A phenylalanine on one helix of TnpV, a protein from Blautia, sits among leucines at the heart of a hydrophobic patch. That patch, with the tyrosines and charged side chains around it, is the site for a 64-residue helical minibinder.

The target sequence is: MEEEKKKCYYRSMGNKRGFERAAGLEADRRLMESYYPRRAGLLKALVTDECDRLEYEGSFIYDEYPDRRNIERICREISSQAREYPELQAMEKKEEGEAELLDEFIGALFCQEIHQRRCMRKLLR

The starting binder sequence is: NELSPEMLAKIRRAAEIMAYNYVLFLESTPEGAAMSEEEKEALYNDKVEIMAEFMAKMERILQQ

The two are predicted to dock like this:
Amino acid sequence: MEEEKKKCYYRSMGNKRGFERAAGLEADRRLMESYYPRRAGLLKALVTDECDRLEYEGSFIYDEYPDRRNIERICREISSQAREYPELQAMEKKEEGEAELLDEFIGALFCQEIHQRRCMRKLLR
Amino acid sequence: NELSPEMLAKIRRAAEIMAYNYVLFLESTPEGAAMSEEEKEALYNDKVEIMAEFMAKMERILQQ
């Protein structure tokens, strides 16, 4: 049905004007954070800590075209750190591909954090 | 061990937000900038499923 395509989150956000999209993304981020403190808290902290180390003038996270290989390398480092925590080790033993799900989740968190910082930098200029 | 419909809906929504931000960031890379809108939407949909699966697994573990 056409309504499903028109109301798809991806297309809905793409149809918004820039300031409406930014407000929508911020509201959505707050919603996500409001009910994931326990399950995302450790991973978010690891991601935030790494991004804080990357917060400097000339950092690749602010390049117009950030190098994907650097992103993948850092995400692998964060994944390695995450796997040292018992809370997350239970995920690795349940199903084939468990490491891939953790890596994908960390990648999404990292990209989300970088995107937010890039947006904030633009606002402060 | 069974997640409520309300929890599953929250997980789905969070997965959509994460997948969207992932695609937005990819658009800043040469590979992502070269992707068609159809390819990006397909990638978005794939990431929604992966993220929702991971979050559902985490939630089940936390309820034990």
């Amino acid at each position: 049905m056409e309504e499903e395509k028109k109301k798809c989150y991806y297309r809905s956000m793409g149809n918004k004007r820039g300031f409406e999209r930014a407000a929508g993304l911020e509201a959505d981020r707050r919603l996500m954070e409001s009910y994931y403190p326990r399950r995302a808290g450790l991973l978010k902290a690891l991601v935030t800590d790494e991004c804080d180390r990357l917060e400097y003038e000339g950092s690749f996270i602010y390049d117009e075209y950030p190098d994907r290989r650097n992103i993948e390398r850092i995400c692998r480092e964060i994944s390695s750190q995450a796997r040292e925590y018992p809370e997350l080790q239970a995920m690795e033993k349940k199903e084939e591909g468990e490491a891939e799900l953790l890596d994908e989740f960390i990648g999404a968190l990292f990209c989300q954090e970088i995107h937010q910082r890039r947006c904030m930098r633009k606002l402060l200029r | 061990n069974e997640l409520s419909p309300e929890m599953l809906a929250k997980i789905r929504r969070a997965a959509e937000i994460m997948a969207y931000n992932y695609v937005l960031f990819l658009e800043s890379t040469p590979e992502g900038a070269a992707m068609s809108e159809e390819e990006k939407e397909a990638l978005y949909n794939d990431k929604v499923e992966i993220m929702a699966e991971f979050m559902a697994k985490m939630e089940r573990i936390l309820q034990q």

All structures and outcomes here are computed rather than measured, with binding changes reflecting how a structure prediction model rates each mutant's interface.

The binder's first and third helices supply most of the contacts, and both rest on that phenylalanine, the target's Phe105. Every substitution is made in the binder, and the partners named for a substituted residue belong to the target. Each mutant is built on and compared with the current lead, initially the starting design.

We begin with K57E and M58I in the third helix. Lys57 forms a salt bridge with the target's Glu95 and lies against Leu101, while Met58 touches Arg39 and Met91. The mutant ranks lower and is set aside. The model cannot place it reliably, so there are no new contacts to read. Glutamate facing glutamate may be repulsive, and branched isoleucine may lack methionine's reach.

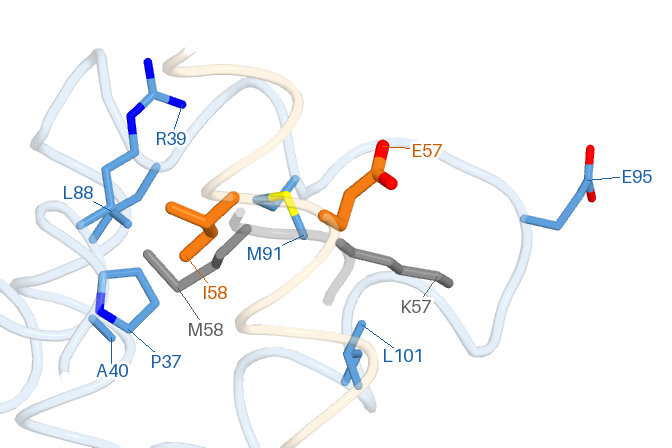
M58I and K57E near the target's Arg39, Met91, Glu95 and Leu101, with old side chains gray, new ones orange and target residues blue. The close-ups each come from a single predicted structure, whose polar contacts are dashed; some don't hold up in repeat predictions, and the text doesn't count them.

A33K changes an alanine in the second helix that has no consistent partner. The substitution is predicted to be neutral and is not kept. Lysine reaches the target's Tyr65, but this peripheral contact apparently adds little.

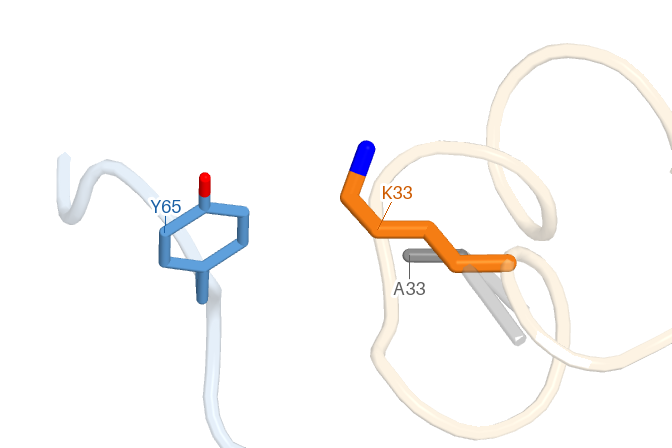
A33K beside the target's Tyr65.

Y20M replaces a first-helix tyrosine that rests on the target's Tyr9, Tyr10, Met13 and Leu25. The ranking is about the same, and the current lead stays. Methionine keeps these partners except Leu25, suggesting that an aromatic ring is dispensable here.

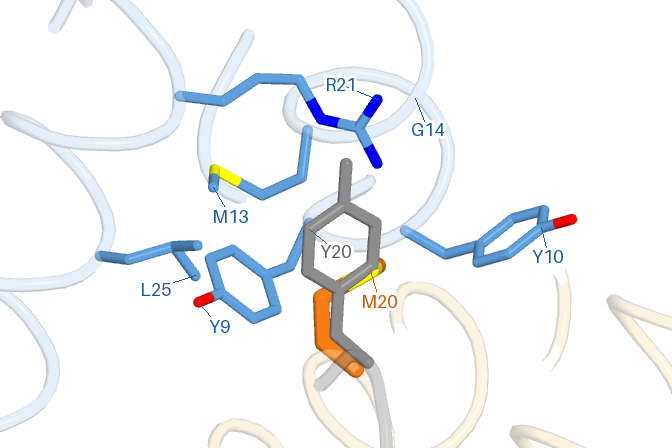
Y20M with the target's Tyr9, Tyr10, Met13 and Leu25.

Next come E31V and F54L. Glu31, in the second helix, grazes the target's Arg68, while Phe54, in the third, nestles among Leu43, Met91, Leu101, Leu102 and Phe105. The pair is predicted to weaken binding and is dropped. No dependable pose emerges. Leucine may underfill the hydrophobic pocket, though losing an acid near Arg68 could also matter.

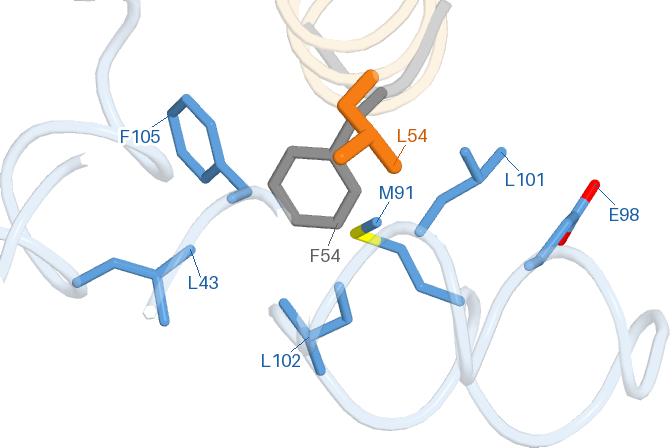
F54L among the target's Leu43, Met91, Leu101, Leu102 and Phe105.

K10R, R13K and M18I all fall in the first helix. Lys10 lies on the target's Tyr35, Arg13 brushes Leu31 and Tyr35, and Met18 contacts Met32, Phe105, Ala108 and Leu109. This mutant ranks higher and becomes the current lead. Arg10 and Lys13 both settle against Tyr35, and Ile18 adds Tyr36 to methionine's partners. Elsewhere, the binder's Glu59 gains the target's Pro37, while the binder's Met55 loses Tyr36. Closer packing around the tyrosines may explain the gain, but no single substitution can be credited.

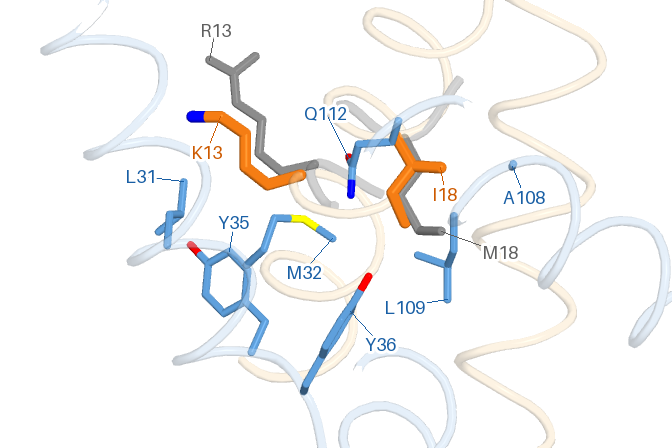
M18I and R13K near the target's Leu31, Met32, Tyr35, Tyr36, Ala108 and Leu109.

Now consider I18K, Y44F and K57M. Ile18 occupies the patch around the target's Phe105, Tyr44 in the third helix touches Tyr10, and Lys57 now pairs with Glu95 and Glu98 beside Leu101. The combination is predicted to be strongly deleterious and is discarded. Its placement is uncertain. Burying a lysine in a hydrophobic patch is generally costly, and methionine at 57 cannot form salt bridges.

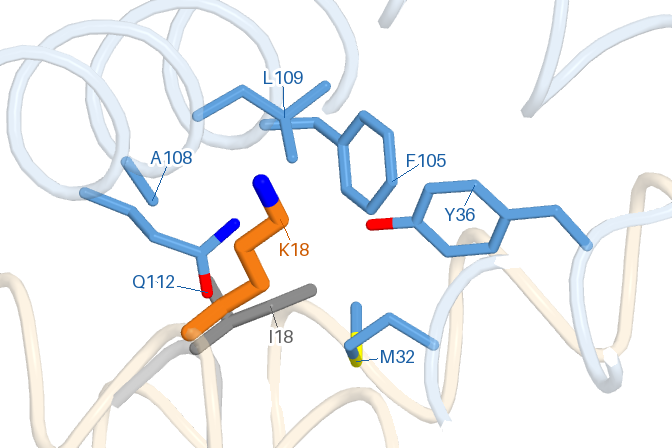
I18K, overlaid on the earlier design's pose, with the target's Met32, Tyr36, Phe105, Ala108 and Leu109.

N21L, K47N and E53V alter polar residues. Asn21, in the first helix, hydrogen-bonds to the target's Gln112 and touches His115. In the third helix, Lys47 forms a salt bridge with Glu104, and Glu53 leans on Leu101. The mutant ranks far lower, leaving the current lead in place. No trustworthy complex is modelled, but leucine cannot make the hydrogen bond and asparagine cannot make the salt bridge, so either loss could contribute.

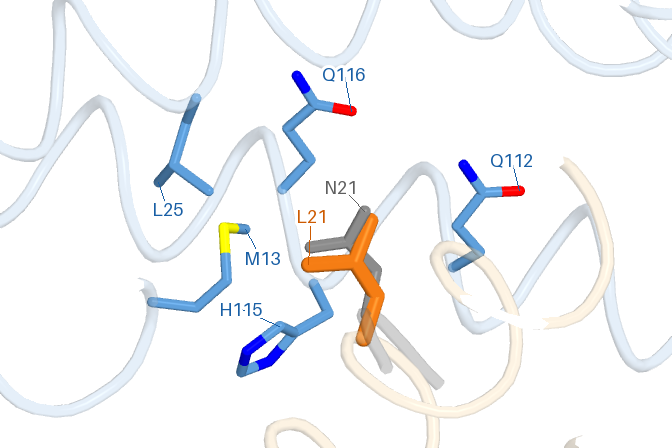
N21L near the target's Gln112, His115 and Gln116.

E31M and E59K replace acids. Glu31 now forms a salt bridge with the target's Arg68, and Glu59, in the third helix, rests on Pro37. Predicted binding weakens sharply, so neither is retained. With no reliable pose, we can only infer a cause: the Arg68 pairing is forfeited, and a positive charge arrives near the target's Arg38 and Arg39.

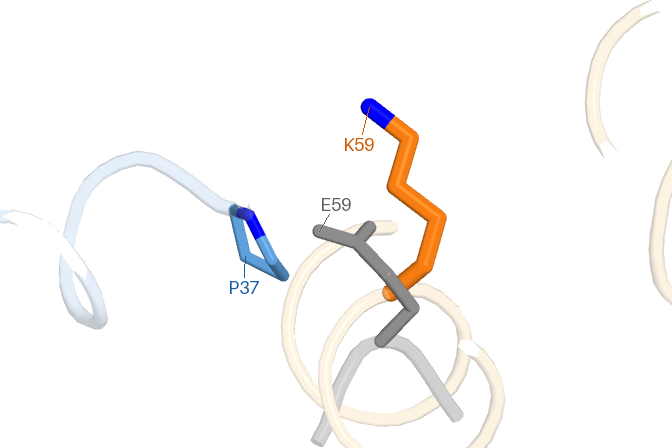
E59K beside the target's Pro37.

Y20R is combined with A33K. Tyr20 currently touches the target's Tyr10 and Met13, while Ala33 still lacks a regular partner. Together they are predicted to strengthen binding, and the mutant becomes the current lead. Arg20 keeps both contacts and adds a salt bridge to Asp28, and Lys33 again meets Tyr65. Since A33K alone was neutral earlier, the salt bridge is the likelier explanation, although Y20R is not tested alone.

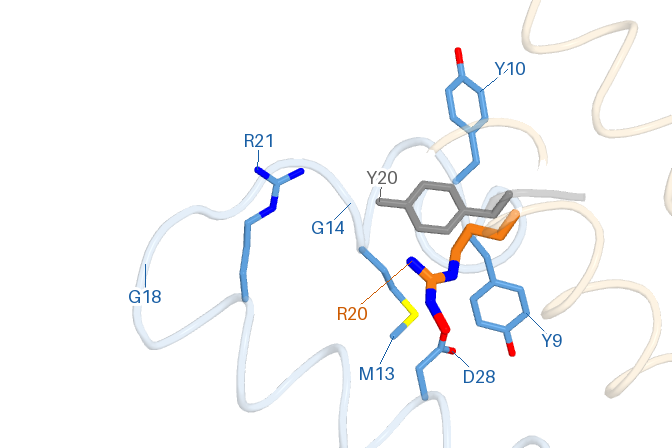
Y20R with the target's Tyr10, Met13 and Asp28.

A14T, F25L and F54I change nonpolar residues. In the first helix, Ala14 sits against the target's Tyr35, and Phe25 spans Pro66, Ile71, Cys111, Ile114, His115 and Arg118. Phe54 fills its pocket beside Phe105. This mutant ranks much lower and is rejected. The model finds no convincing arrangement. Smaller side chains may leave gaps where the rings were, and threonine may crowd Tyr35.

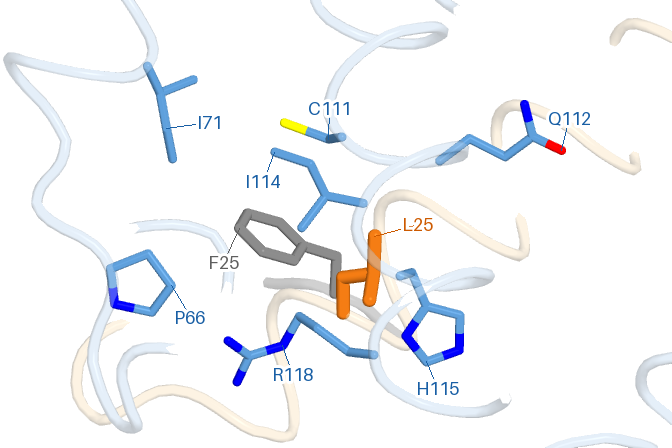
F25L, overlaid on the earlier design's pose, among the target's Pro66, Ile71, Cys111, Ile114, His115 and Arg118.

I61R changes a residue near the end of the third helix that touches the target's Met91. Predicted binding is essentially unchanged, and Ile61 stays. Arginine keeps Met91 and forms a salt bridge with Glu98. Meanwhile the binder's Glu27 gains a hydrogen bond to the target's Tyr10, and the binder's Ile18 loses Tyr36. A salt bridge at the rim may earn little because water competes for both charges.

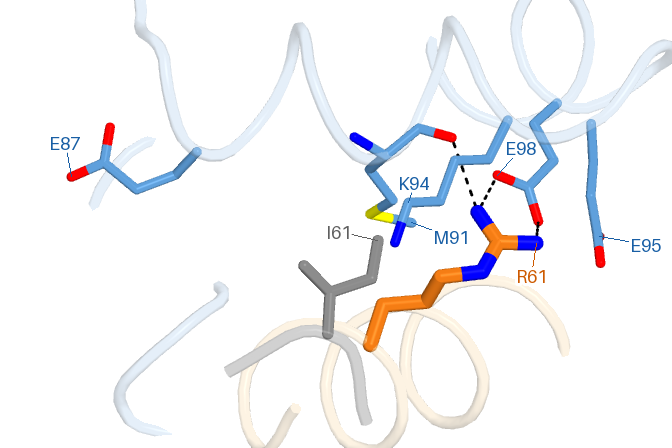
I61R near the target's Met91, Lys94, Glu95 and Glu98.

R10E, R20E and L24Y return us to the first helix. Arg10 lies on the target's Tyr35 and hydrogen-bonds to the Tyr36 backbone. Arg20 pairs with Asp28 and touches Tyr10 and Met13, while Leu24 contacts His115. The set is predicted to be deleterious and is not adopted. Glu10 keeps Tyr35 but loses the hydrogen bond. Glu20 shifts to Tyr9 and Arg11, bonding to the latter's backbone. Tyr24 adds Arg11, Ser12 and Met13, with a hydrogen bond to the Ser12 backbone. The binder's Ile50 also gains Leu101, while its Ala14 loses Tyr35. The new contacts seemingly fail to repay what the arginines provided.

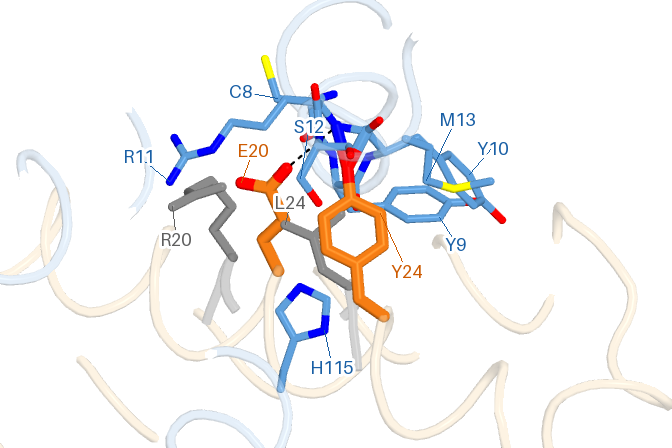
R20E and L24Y with the target's Tyr9, Arg11, Ser12, Met13 and His115.

E37F replaces a third-helix glutamate that hydrogen-bonds to the target's Tyr10. The mutant ranks about level with the current lead and is not carried forward. Phenylalanine only skims Lys6, Lys7 and Tyr9, and the binder's Ile18 loses Tyr36. The original hydrogen bond appears expendable.

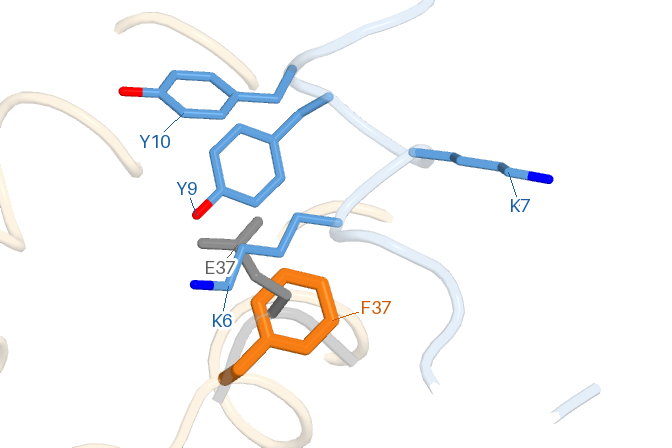
E37F near the target's Lys6, Lys7, Tyr9 and Tyr10.

Take I11E, F54Y and E59F. Ile11, in the first helix, and Glu59 both touch the target's Pro37, and Phe54 sits in its hydrophobic pocket. The mutant ranks lower, so the current lead stands. Glu11 leaves Pro37 and merely grazes Tyr35, while Tyr54 and Phe59 keep their predecessors' partners. Elsewhere, the binder's Glu16 gains the target's Met13, its Leu24 and Glu27 reach Tyr10, and its Pro30 loses Tyr65. Lost packing on Pro37 or a buried hydroxyl at 54 could be responsible.

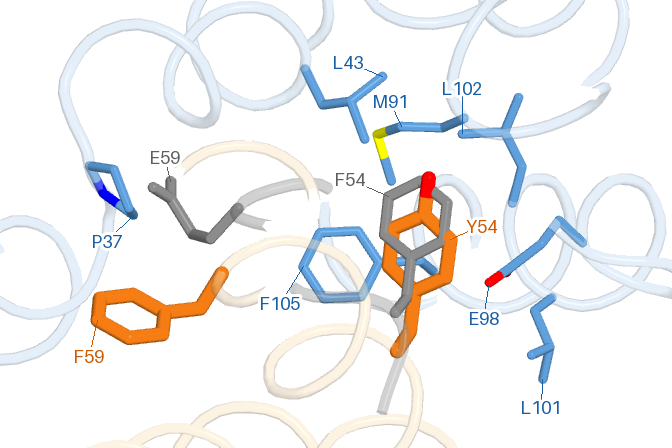
F54Y and E59F with the target's Pro37, Leu43, Met91, Leu101, Leu102 and Phe105.

Y44T and E59L replace third-helix residues that touch the target's Tyr10 and Pro37, respectively. They are predicted to weaken binding greatly and are left behind. The pose is unresolved. Threonine may be too short to reach Tyr10, and leucine removes an acid near the target's arginines. Every mutant that replaces Glu59 ranks lower, but each carries other substitutions.

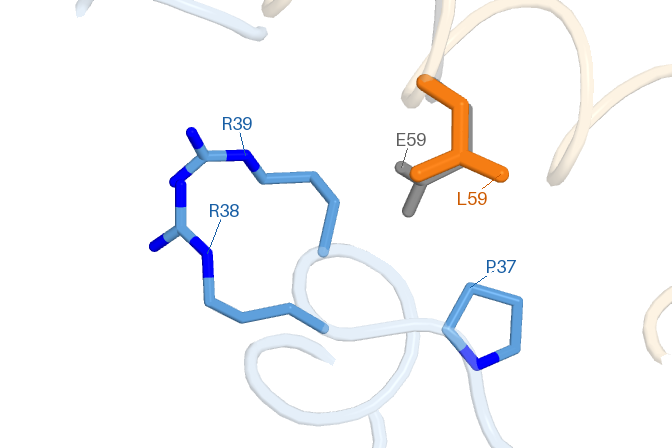
E59L, overlaid on the earlier design's pose, near the target's Pro37, Arg38 and Arg39.

I17G removes a first-helix side chain that rests on the target's Met32. The substitution is predicted to be strongly beneficial, making this mutant the current lead. Glycine has only fleeting contact with Met13, Met32 and Gln112, but hydrogen bonds appear elsewhere: from the binder's Arg10 to the Tyr35 backbone, from its Glu27 to Tyr10, and from its Glu41 to the Lys7 backbone. The binder's Lys33 loses Tyr65. Glycine usually destabilizes helices, so the result is surprising. Perhaps removing bulk lets the binder seat better, though the contacts do not establish this.

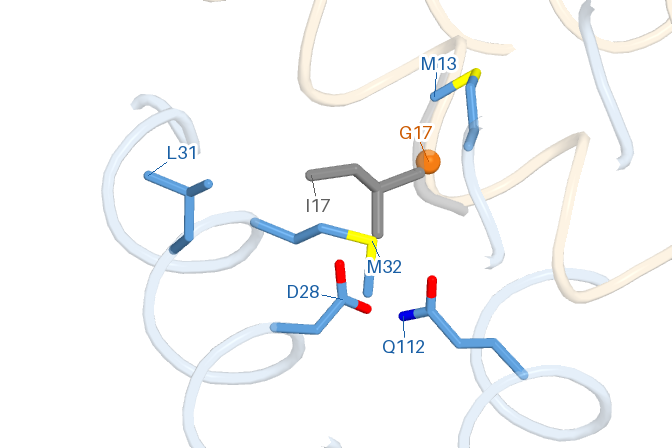
I17G near the target's Met13, Asp28, Met32 and Gln112.

This mutant is the best design overall. It carries K10R, R13K, I17G, M18I, Y20R and A33K, ranks far higher than the start, and has a confidently predicted interface.

Its sequence is: NELSPEMLARIRKAAEGIARNYVLFLESTPEGKAMSEEEKEALYNDKVEIMAEFMAKMERILQQ

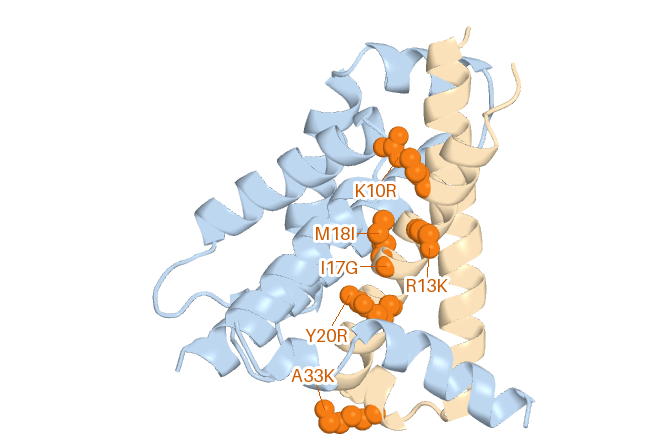
The whole final complex, with the target pale blue, the binder pale orange and side chains that differ from the start as orange spheres.

For this target, the predictions favor a hydrophobic core, with the binder's Ile18 and Phe54 around the target's Phe105, its Met58 toward Met91, and its Phe25 beside Ile71 and Ile114. They favor glycine over isoleucine at binder position 17, the clearest result from a single substitution. Around that core, they favor matched polar partners, naming the binder's residue first: Arg10 with the backbone of Tyr35 and Tyr36, Arg20 with Asp28, Asn21 with Gln112, Glu31 with Arg68, Lys47 with Glu104, and Lys57 with Glu98. Binder positions 33, 37 and 61 tolerate the replacements tried, with no predicted gain when changed alone.

The predictions argue against a charge at binder position 18, smaller side chains at 25 or 54, a hydroxyl at 54, acids at 10, 20 or 57, and replacing Tyr44 or Glu59. These cautions all come from mutants with several substitutions, so the share owed to any one position remains an inference.